User: What is the target?

Reply: It is a bacterial glutaredoxin, a small protein that carries out thiol-disulfide exchange.

User: Here is the target sequence: MPMQAAEVTIYVTDYCPYCAMAKRLLTQKQARFTEINVENRDDLRAWLVKASGQRTVPQIFINGASIGGFSDLSALDKEGGLDPRLGEAPSADAPPMPR

And here is the starting minibinder: GLPPGVRSVVEGPPSDVPRSADLEEVSVHDPEDEDPFAVAARFKKGPKFAIYLFVDKSLGYSDEQARELMLREVRRIIAAAQ

The two are predicted to dock like this:
């Protein structure tokens, strides 16, 4: 029985190959995630740059912490760090992820 | 299957595979130096169904070869759904 305590959010656009790869990786881990499409959302794109330091999609957050894009998520998984993070509950102080 | 260094990803449910829809665009994205080519096939309006290929540059594929691989993959997926 998978035990996911973490809140996972991915920011994407339409027709985004690496967004599709990131979602596929999360699905293979049986992780639940909130997908937020930022196509034509200048407000969210501006926030995303500040929060992640990057202009690109996808951008993955776990418990409010920026993971980065697909290559960052993949590297975290290969290092064995993704599963433990998925098992950690968000802190009580974590702000809600913008939608 | 697919040749060495090529991976296919389909986005969209199997029930939404185009049957008579036009292929609208095939775009080749050559992003970062070490990243593979990403090739995307976009289809006419409706449910968002997309096919992506990731093509390993180190194996000598050109942009034109990557595009042709996508056209072949699109034909294969549509044929298999009929």
């Amino acid at each position: 029985m998978p035990m996911q305590a973490a809140e996972v959010t991915i920011y994407v656009t339409d027709y985004c190959p690496y967004c599709a790869m990131a979602k596929r990786l999360l699905t293979q881990k049986q992780a639940r995630f909130t997908e937020i499409n930022v196509e034509n959302r200048d407000d969210l794109r501006a926030w995303l740059v500040k929060a992640s330091g990057q202009r690109t999609v996808p951008q993955i957050f776990i418990n409010g912490a920026s993971i980065g894009g697909f290559s960052d998520l993949s590297a975290l998984d290969k290092e064995g760090g993704l599963d433990p993070r998925l098992g950690e509950a968000p802190s009580a102080d974590a702000p809600p992820m913008p939608r | 299957g697919l040749p060495p260094g090529v991976r296919s990803v389909v986005e969209g449910p199997p029930s939404d595979v185009p049957r008579s829809a036009d292929l609208e665009e095939v775009s080749v994205h050559d992003p970062e130096d070490e990243d593979p080519f990403a090739v995307a096939a976009r289809f006419k309006k409706g449910p968002k169904f997309a096919i992506y290929l990731f093509v390993d540059k180190s194996l000598g594929y050109s942009d034109e070869q990557a595009r042709e691989l996508m056209l072949r993959e699109v034909r294969r997926i549509i044929a298999a759904a009929q």

What is the site like?

Reply: It centres on the target's loop residues D14, Y15 and C16 and helical residues P17, Y18, A20 and M21, with positively charged K23 and R24 alongside. The 82-residue binder meets it mainly through its strands. Every structure and outcome here is a computational prediction, not a measurement.

Each candidate is made from and compared with the reference, the best design so far. Edits carry forward only when a candidate improves on it.

User: True or false: A38K is predicted to weaken binding.

Reply: True, predicted binding weakens. A38, on the binder's third strand, rests against target P17, while the lysine variant has no reliable placement. A long, charged side chain probably suits this nonpolar spot poorly.

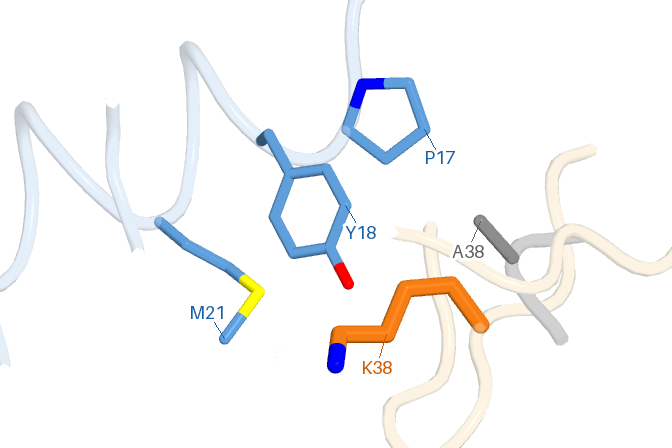
A38K, with the old side chain gray, the new one orange, and target P17, Y18 and M21 blue. Here and below, any dashes link polar atoms that lie close in one sampled model; a bond that most other predictions lack is treated as absent in the text.

User: Does F54L make a better or a worse predicted binder?

Reply: A worse one. F54, on the binder's fourth strand, covers target P17, Y18 and M21. With leucine, the binding arrangement is uncertain, suggesting that a smaller hydrophobic group cannot replace the broad ring.

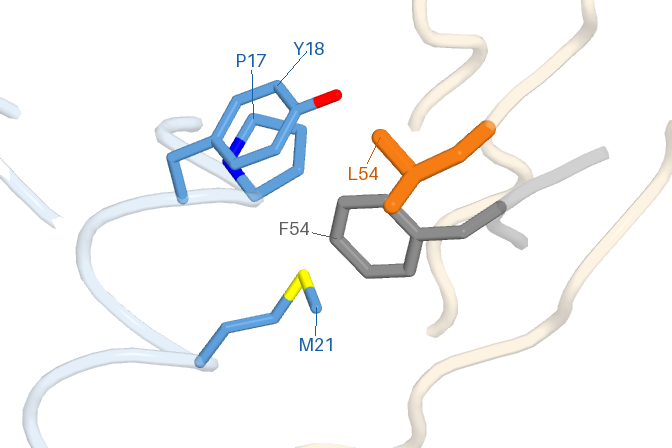
F54L beside target P17, Y18 and M21.

User: Does the candidate with V9Q and R42W hold on more tightly?

Reply: Seemingly not; its modelled grip loosens. The binder's first-strand V9 grazes target A20, M21 and R24, and its third-strand R42 lies against target Y15. The candidate has no dependable pose, and the effects of the two edits cannot be separated.

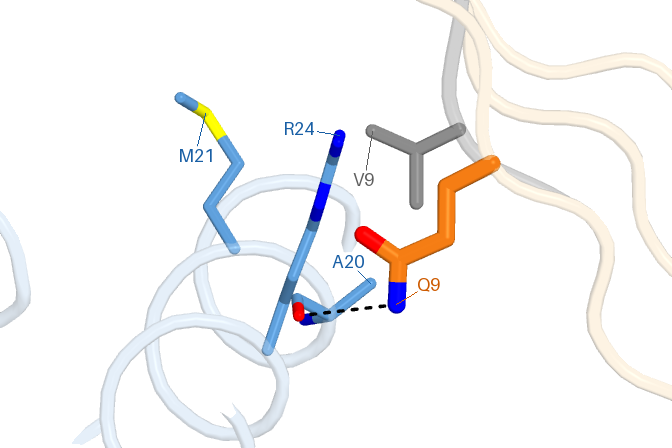
V9Q beside target A20, M21 and R24.

User: Tell me what Y52E does to affinity.

Reply: It lowers predicted affinity sharply. Y52, on the binder's fourth strand, nestles against target Y15, C16, P17 and A20 and hydrogen-bonds to the C16 backbone. Glutamate yields no convincing complex, plausibly because it removes the ring and brings charge into a largely nonpolar patch.

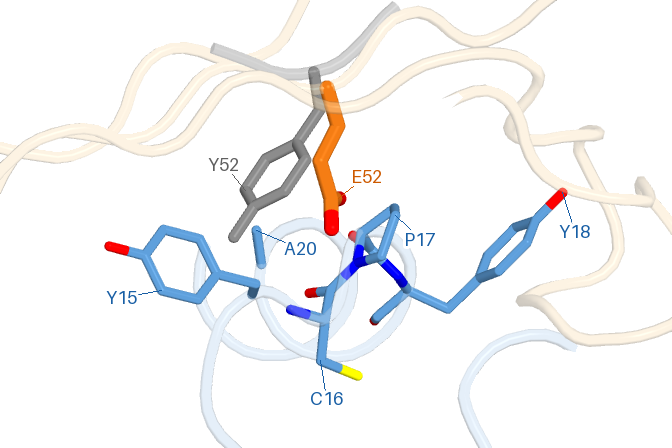
Y52E laid onto the earlier pose, with target Y15, C16, P17, Y18 and A20.

User: Pick the word for Y52W's predicted binding: stronger or weaker?

Reply: Weaker. No clear arrangement emerges for this candidate either. Tryptophan is still aromatic, but it is bulkier and lacks the hydroxyl, so it may not reproduce tyrosine's fit against target C16.

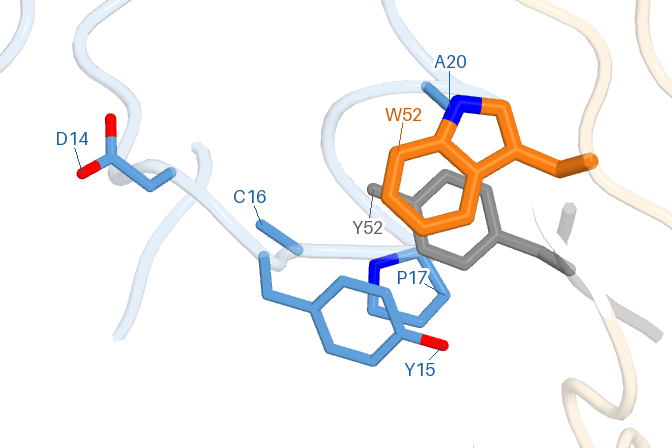
Y52W among target D14, Y15, C16, P17 and A20.

User: True or false: Y52Q weakens predicted binding.

Reply: True, and greatly. The binder again cannot be placed reliably. Glutamine is neutral, so charge alone is unlikely to explain the glutamate result. Tryptophan's milder penalty suggests that the ring matters. The starting design remains the reference.

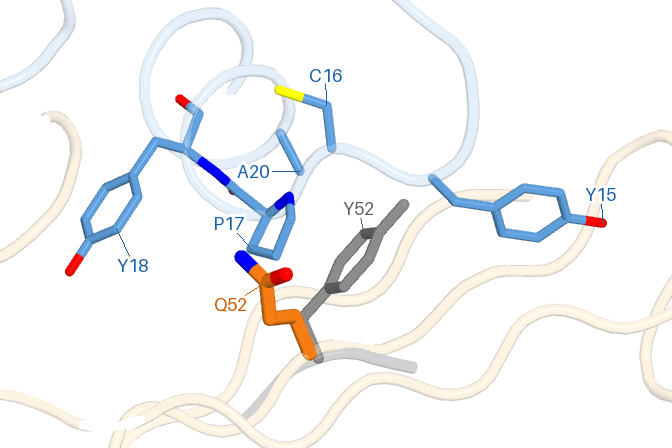
Y52Q laid onto the earlier pose, with target Y15, C16, P17, Y18 and A20.

User: Assess whether A50N makes a better or a worse binder.

Reply: A far better predicted binder, and the new reference. On the binder's fourth strand, alanine simply touches target Y15. Asparagine keeps that contact and hydrogen-bonds to the backbone of target D14, which probably helps anchor the loop. Elsewhere, binder S27 gains a hydrogen bond to target Y15, while binder H29 and E34 engage target Y18.

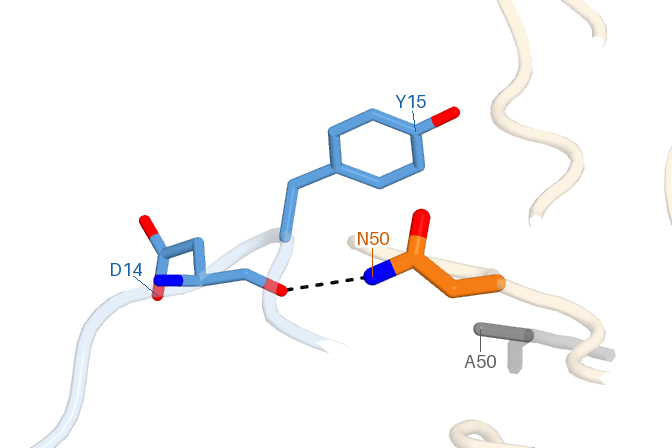
A50N beside target D14 and Y15.

User: Does the R42Q candidate hold the target more tightly?

Reply: Seemingly not; its computed grip is much looser. Glutamine still meets target Y15, as arginine does, but binder N50 loses its packing on that ring. Arginine's longer side chain may help organize this corner of the interface.

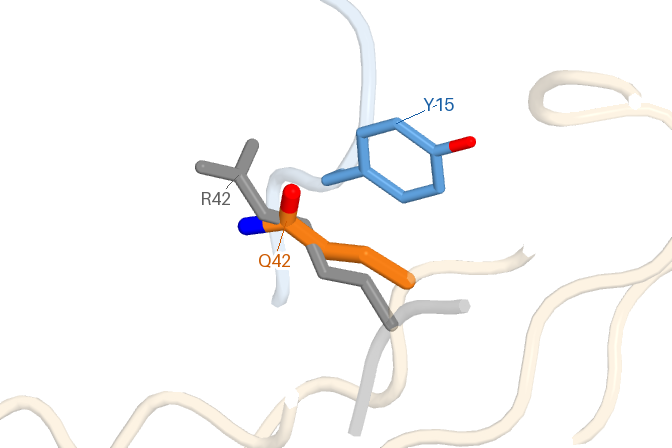
R42Q beside target Y15.

User: What does R7E do to affinity?

Reply: It raises predicted affinity, so R7E joins A50N in the reference. R7, on the binder's first strand, puts a positive charge near target R24. Glutamate replaces that likely repulsion with a salt bridge. The binder's loop contacts also change: its D33 and E34 hydrogen-bond to target K78 and S74 respectively, while some contacts with target Y18 disappear.

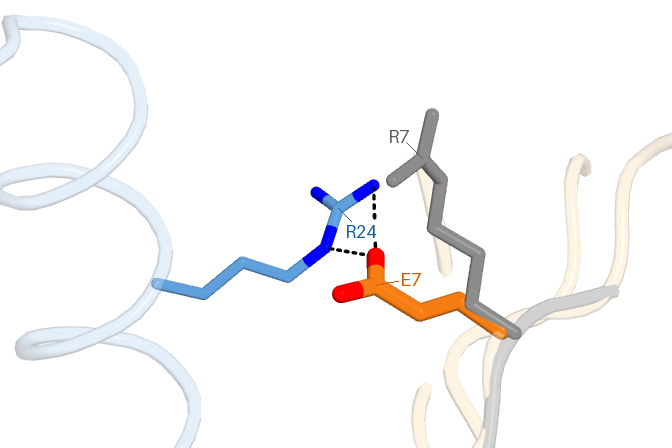
R7E near target R24, with the old binder laid onto the new pose.

User: Stronger or weaker: which describes binding with F54N?

Reply: Much weaker, as modelled. In the reference, binder F54 spans target A20, M21 and R24, whereas asparagine reaches only M21. Together with the leucine result, this suggests that the position needs a large hydrophobic face.

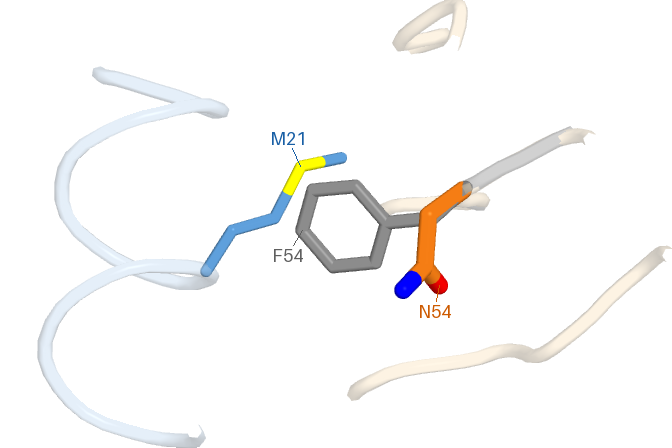
F54N near target M21, with the old binder laid onto the new pose.

User: True or false: R42L makes the binder weaker.

Reply: True, it is predicted to be far weaker. Leucine retains contact with target Y15, but the binder shifts, and its loop loses contacts with target M21, F70 and K78. As with glutamine, merely touching Y15 appears insufficient to replace arginine.

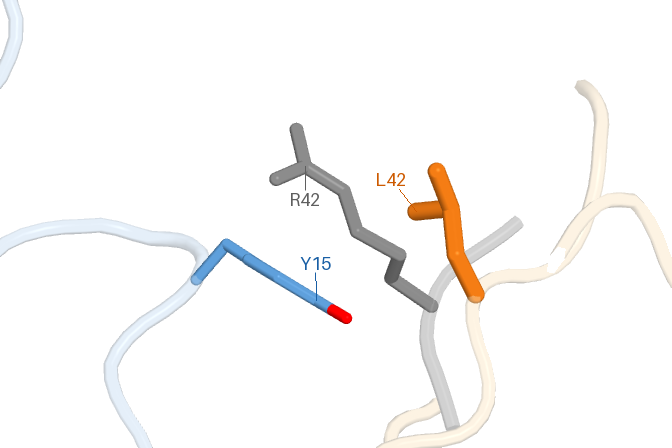
R42L beside target Y15.

User: Is the binder better or worse with E11D?

Reply: Far worse, by prediction. E11, on the binder's first strand, forms a salt bridge with target K23. Aspartate loses it and only brushes target D14. The charge is unchanged, so the shorter reach is the likely problem.

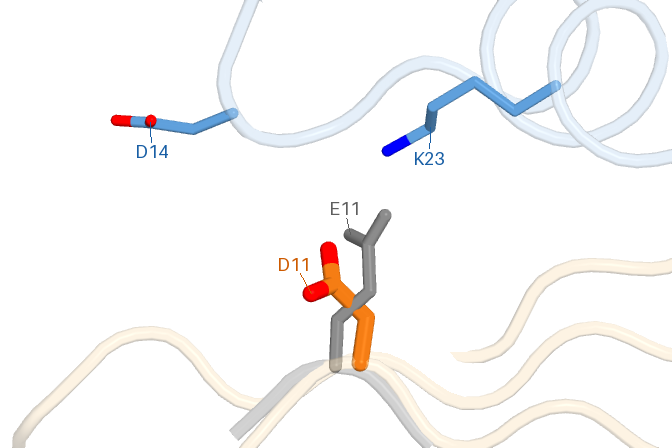
E11D with target D14 and K23.

User: Does H29I tighten the binder's hold?

Reply: Seemingly not; the predicted hold loosens. At this second-strand position, both side chains lie against target P17. However, binder S27 loses its hydrogen bond to target Y15, and the binder's loop contacts rearrange, so the cost may be indirect.

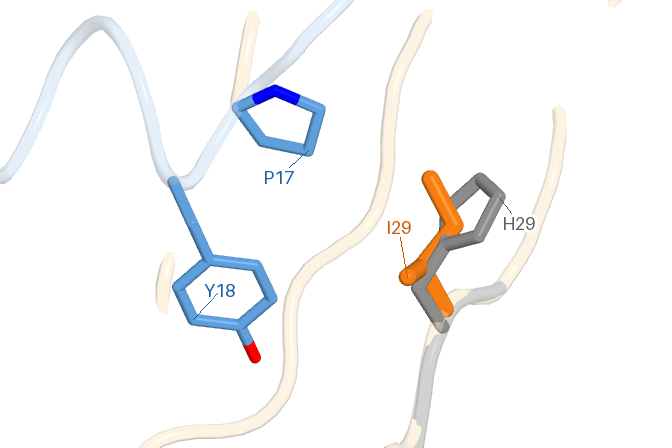
H29I near target P17 and Y18, with the old binder laid onto the new pose.

User: Tell me how E25V affects affinity.

Reply: It lowers computed affinity greatly. E25, on the binder's second strand, only skims target Y15, and valine makes no lasting contact. Binder H29 also loses its contact with target P17, and some loop contacts go, but the edited residue's own contacts do not explain so large a drop.

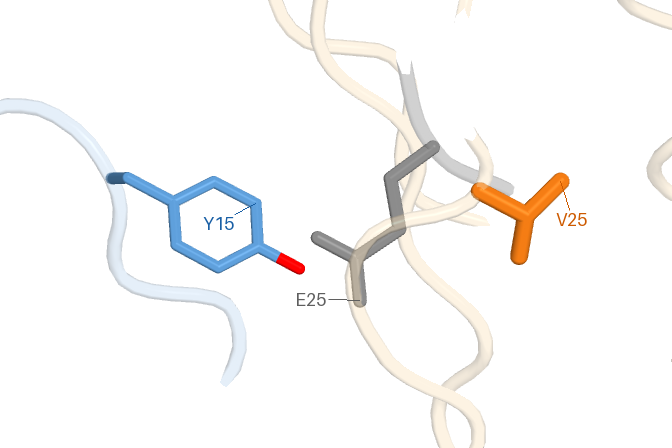
E25V near target Y15.

User: Pick the word for binding with E11R and Y52F together: stronger or weaker?

Reply: Weaker, by a large predicted margin. Binder R11 finds a salt bridge with target E35, but now faces target K23 with a like charge. Binder F52 keeps the packing on target C16, P17 and A20 but lacks the hydroxyl that bonds to the C16 backbone. Either edit could hurt, and neither is tested alone.

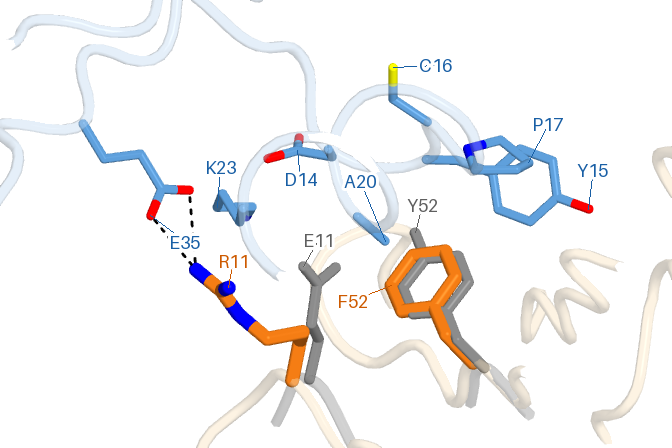
Y52F and E11R with target D14, Y15, C16, P17, A20, K23 and E35.

User: True or false: A38V with E64D weakens binding.

Reply: False, predicted binding strengthens, and both edits enter the reference. Binder A38 touches target M21 at this stage, and valine reaches both P17 and M21. Position 64, in the binder's helix, has no persistent target contact before or after. Extra nonpolar packing is a plausible explanation, though the gain can be assigned only to the pair.

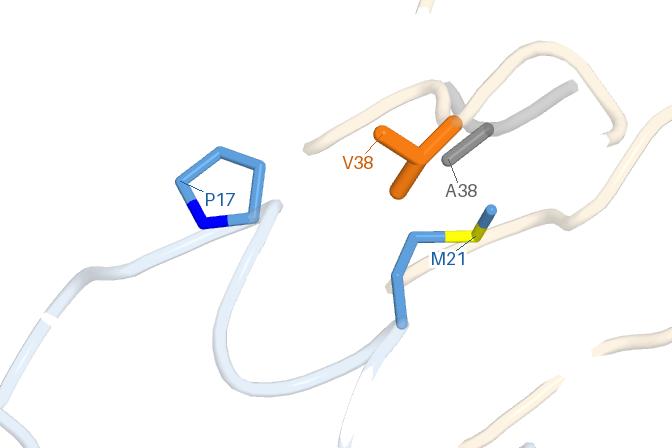
A38V beside target P17 and M21.

User: Does K48R make a better or a worse binder?

Reply: Neither; predicted binding stays comparable. Both long, positive side chains lean on target D14 from a binder loop, apparently doing the same job. The reference keeps lysine.

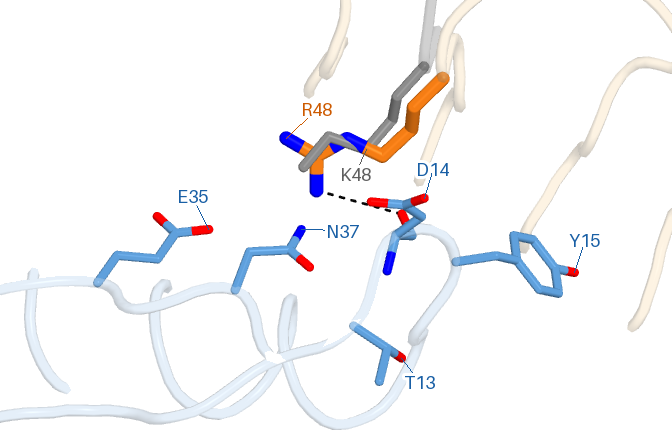
K48R with target T13, D14, Y15, E35 and N37.

User: Does the P36Y candidate grip the target more tightly?

Reply: Seemingly yes; its modelled grip tightens, making it the reference. Both residues contact target M21 from the binder's third strand. In the adjoining binder loop, P31, D33 and E34 gain contacts with target M21, K78 and F70 respectively, while binder D35 lets go of target F70, S74 and K78. Replacing the rigid proline may let that loop settle more favorably.

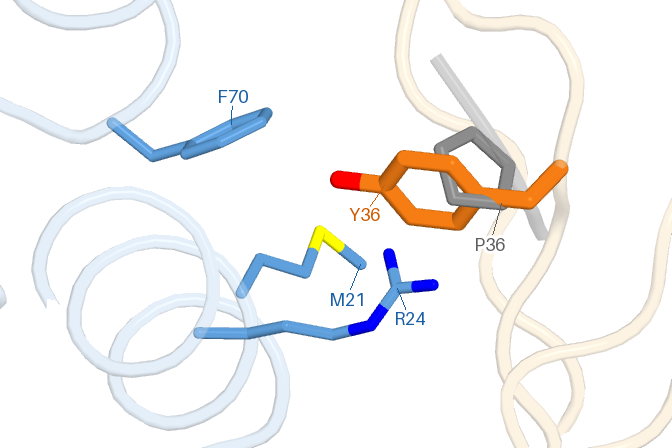
P36Y with target M21, R24 and F70.

User: Stronger or weaker with D30N?

Reply: Neither; predicted binding is about equal. This binder loop position hardly reaches target Y18 with either side chain, so its charge seems to matter little. The edit is not kept.

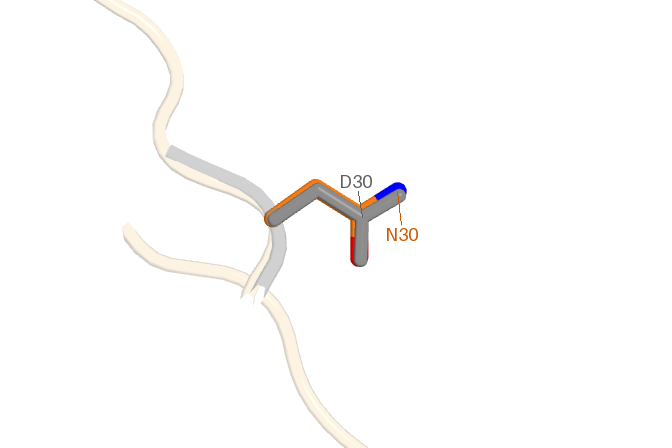
D30N, with no target residue close enough to be drawn.

User: Which design is best overall?

Reply: The one carrying R7E, P36Y, A38V, A50N and E64D. It is predicted to bind far better than the start, with a confidently modelled interface.

Its sequence is: GLPPGVESVVEGPPSDVPRSADLEEVSVHDPEDEDYFVVAARFKKGPKFNIYLFVDKSLGYSDDQARELMLREVRRIIAAAQ

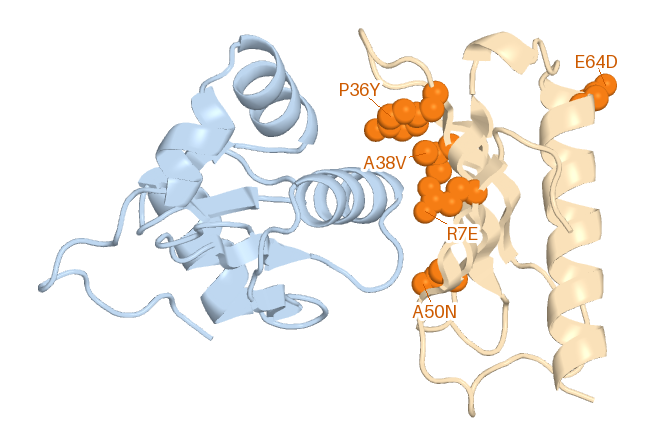
The final complex, with the target pale blue, the binder pale orange, and side chains that differ from the start as orange spheres.

User: What does this target want from a binder?

Reply: The predictions favor an aromatic centre: binder Y52 against target C16, P17 and A20, with a hydrogen bond to the C16 backbone, and binder F54 across target A20, M21 and R24. Nearby, they favor tyrosine at binder position 36 and a small nonpolar residue at 38, both against target M21.

Around target D14 and Y15, they favor the hydrogen-bonding binder N50 and the long R42, with either lysine or arginine at 48. Glutamates at binder positions 7 and 11 pair with target R24 and K23, while the binder's D33 and E34 engage the target patch of F70, S74 and K78.

They argue against removing the central rings, enlarging binder Y52 to tryptophan, putting lysine at 38, shortening E11, or facing the target's positive residues with like charges. Binder E25 and H29 also seem best retained, since even a residue with modest contacts can be costly to replace.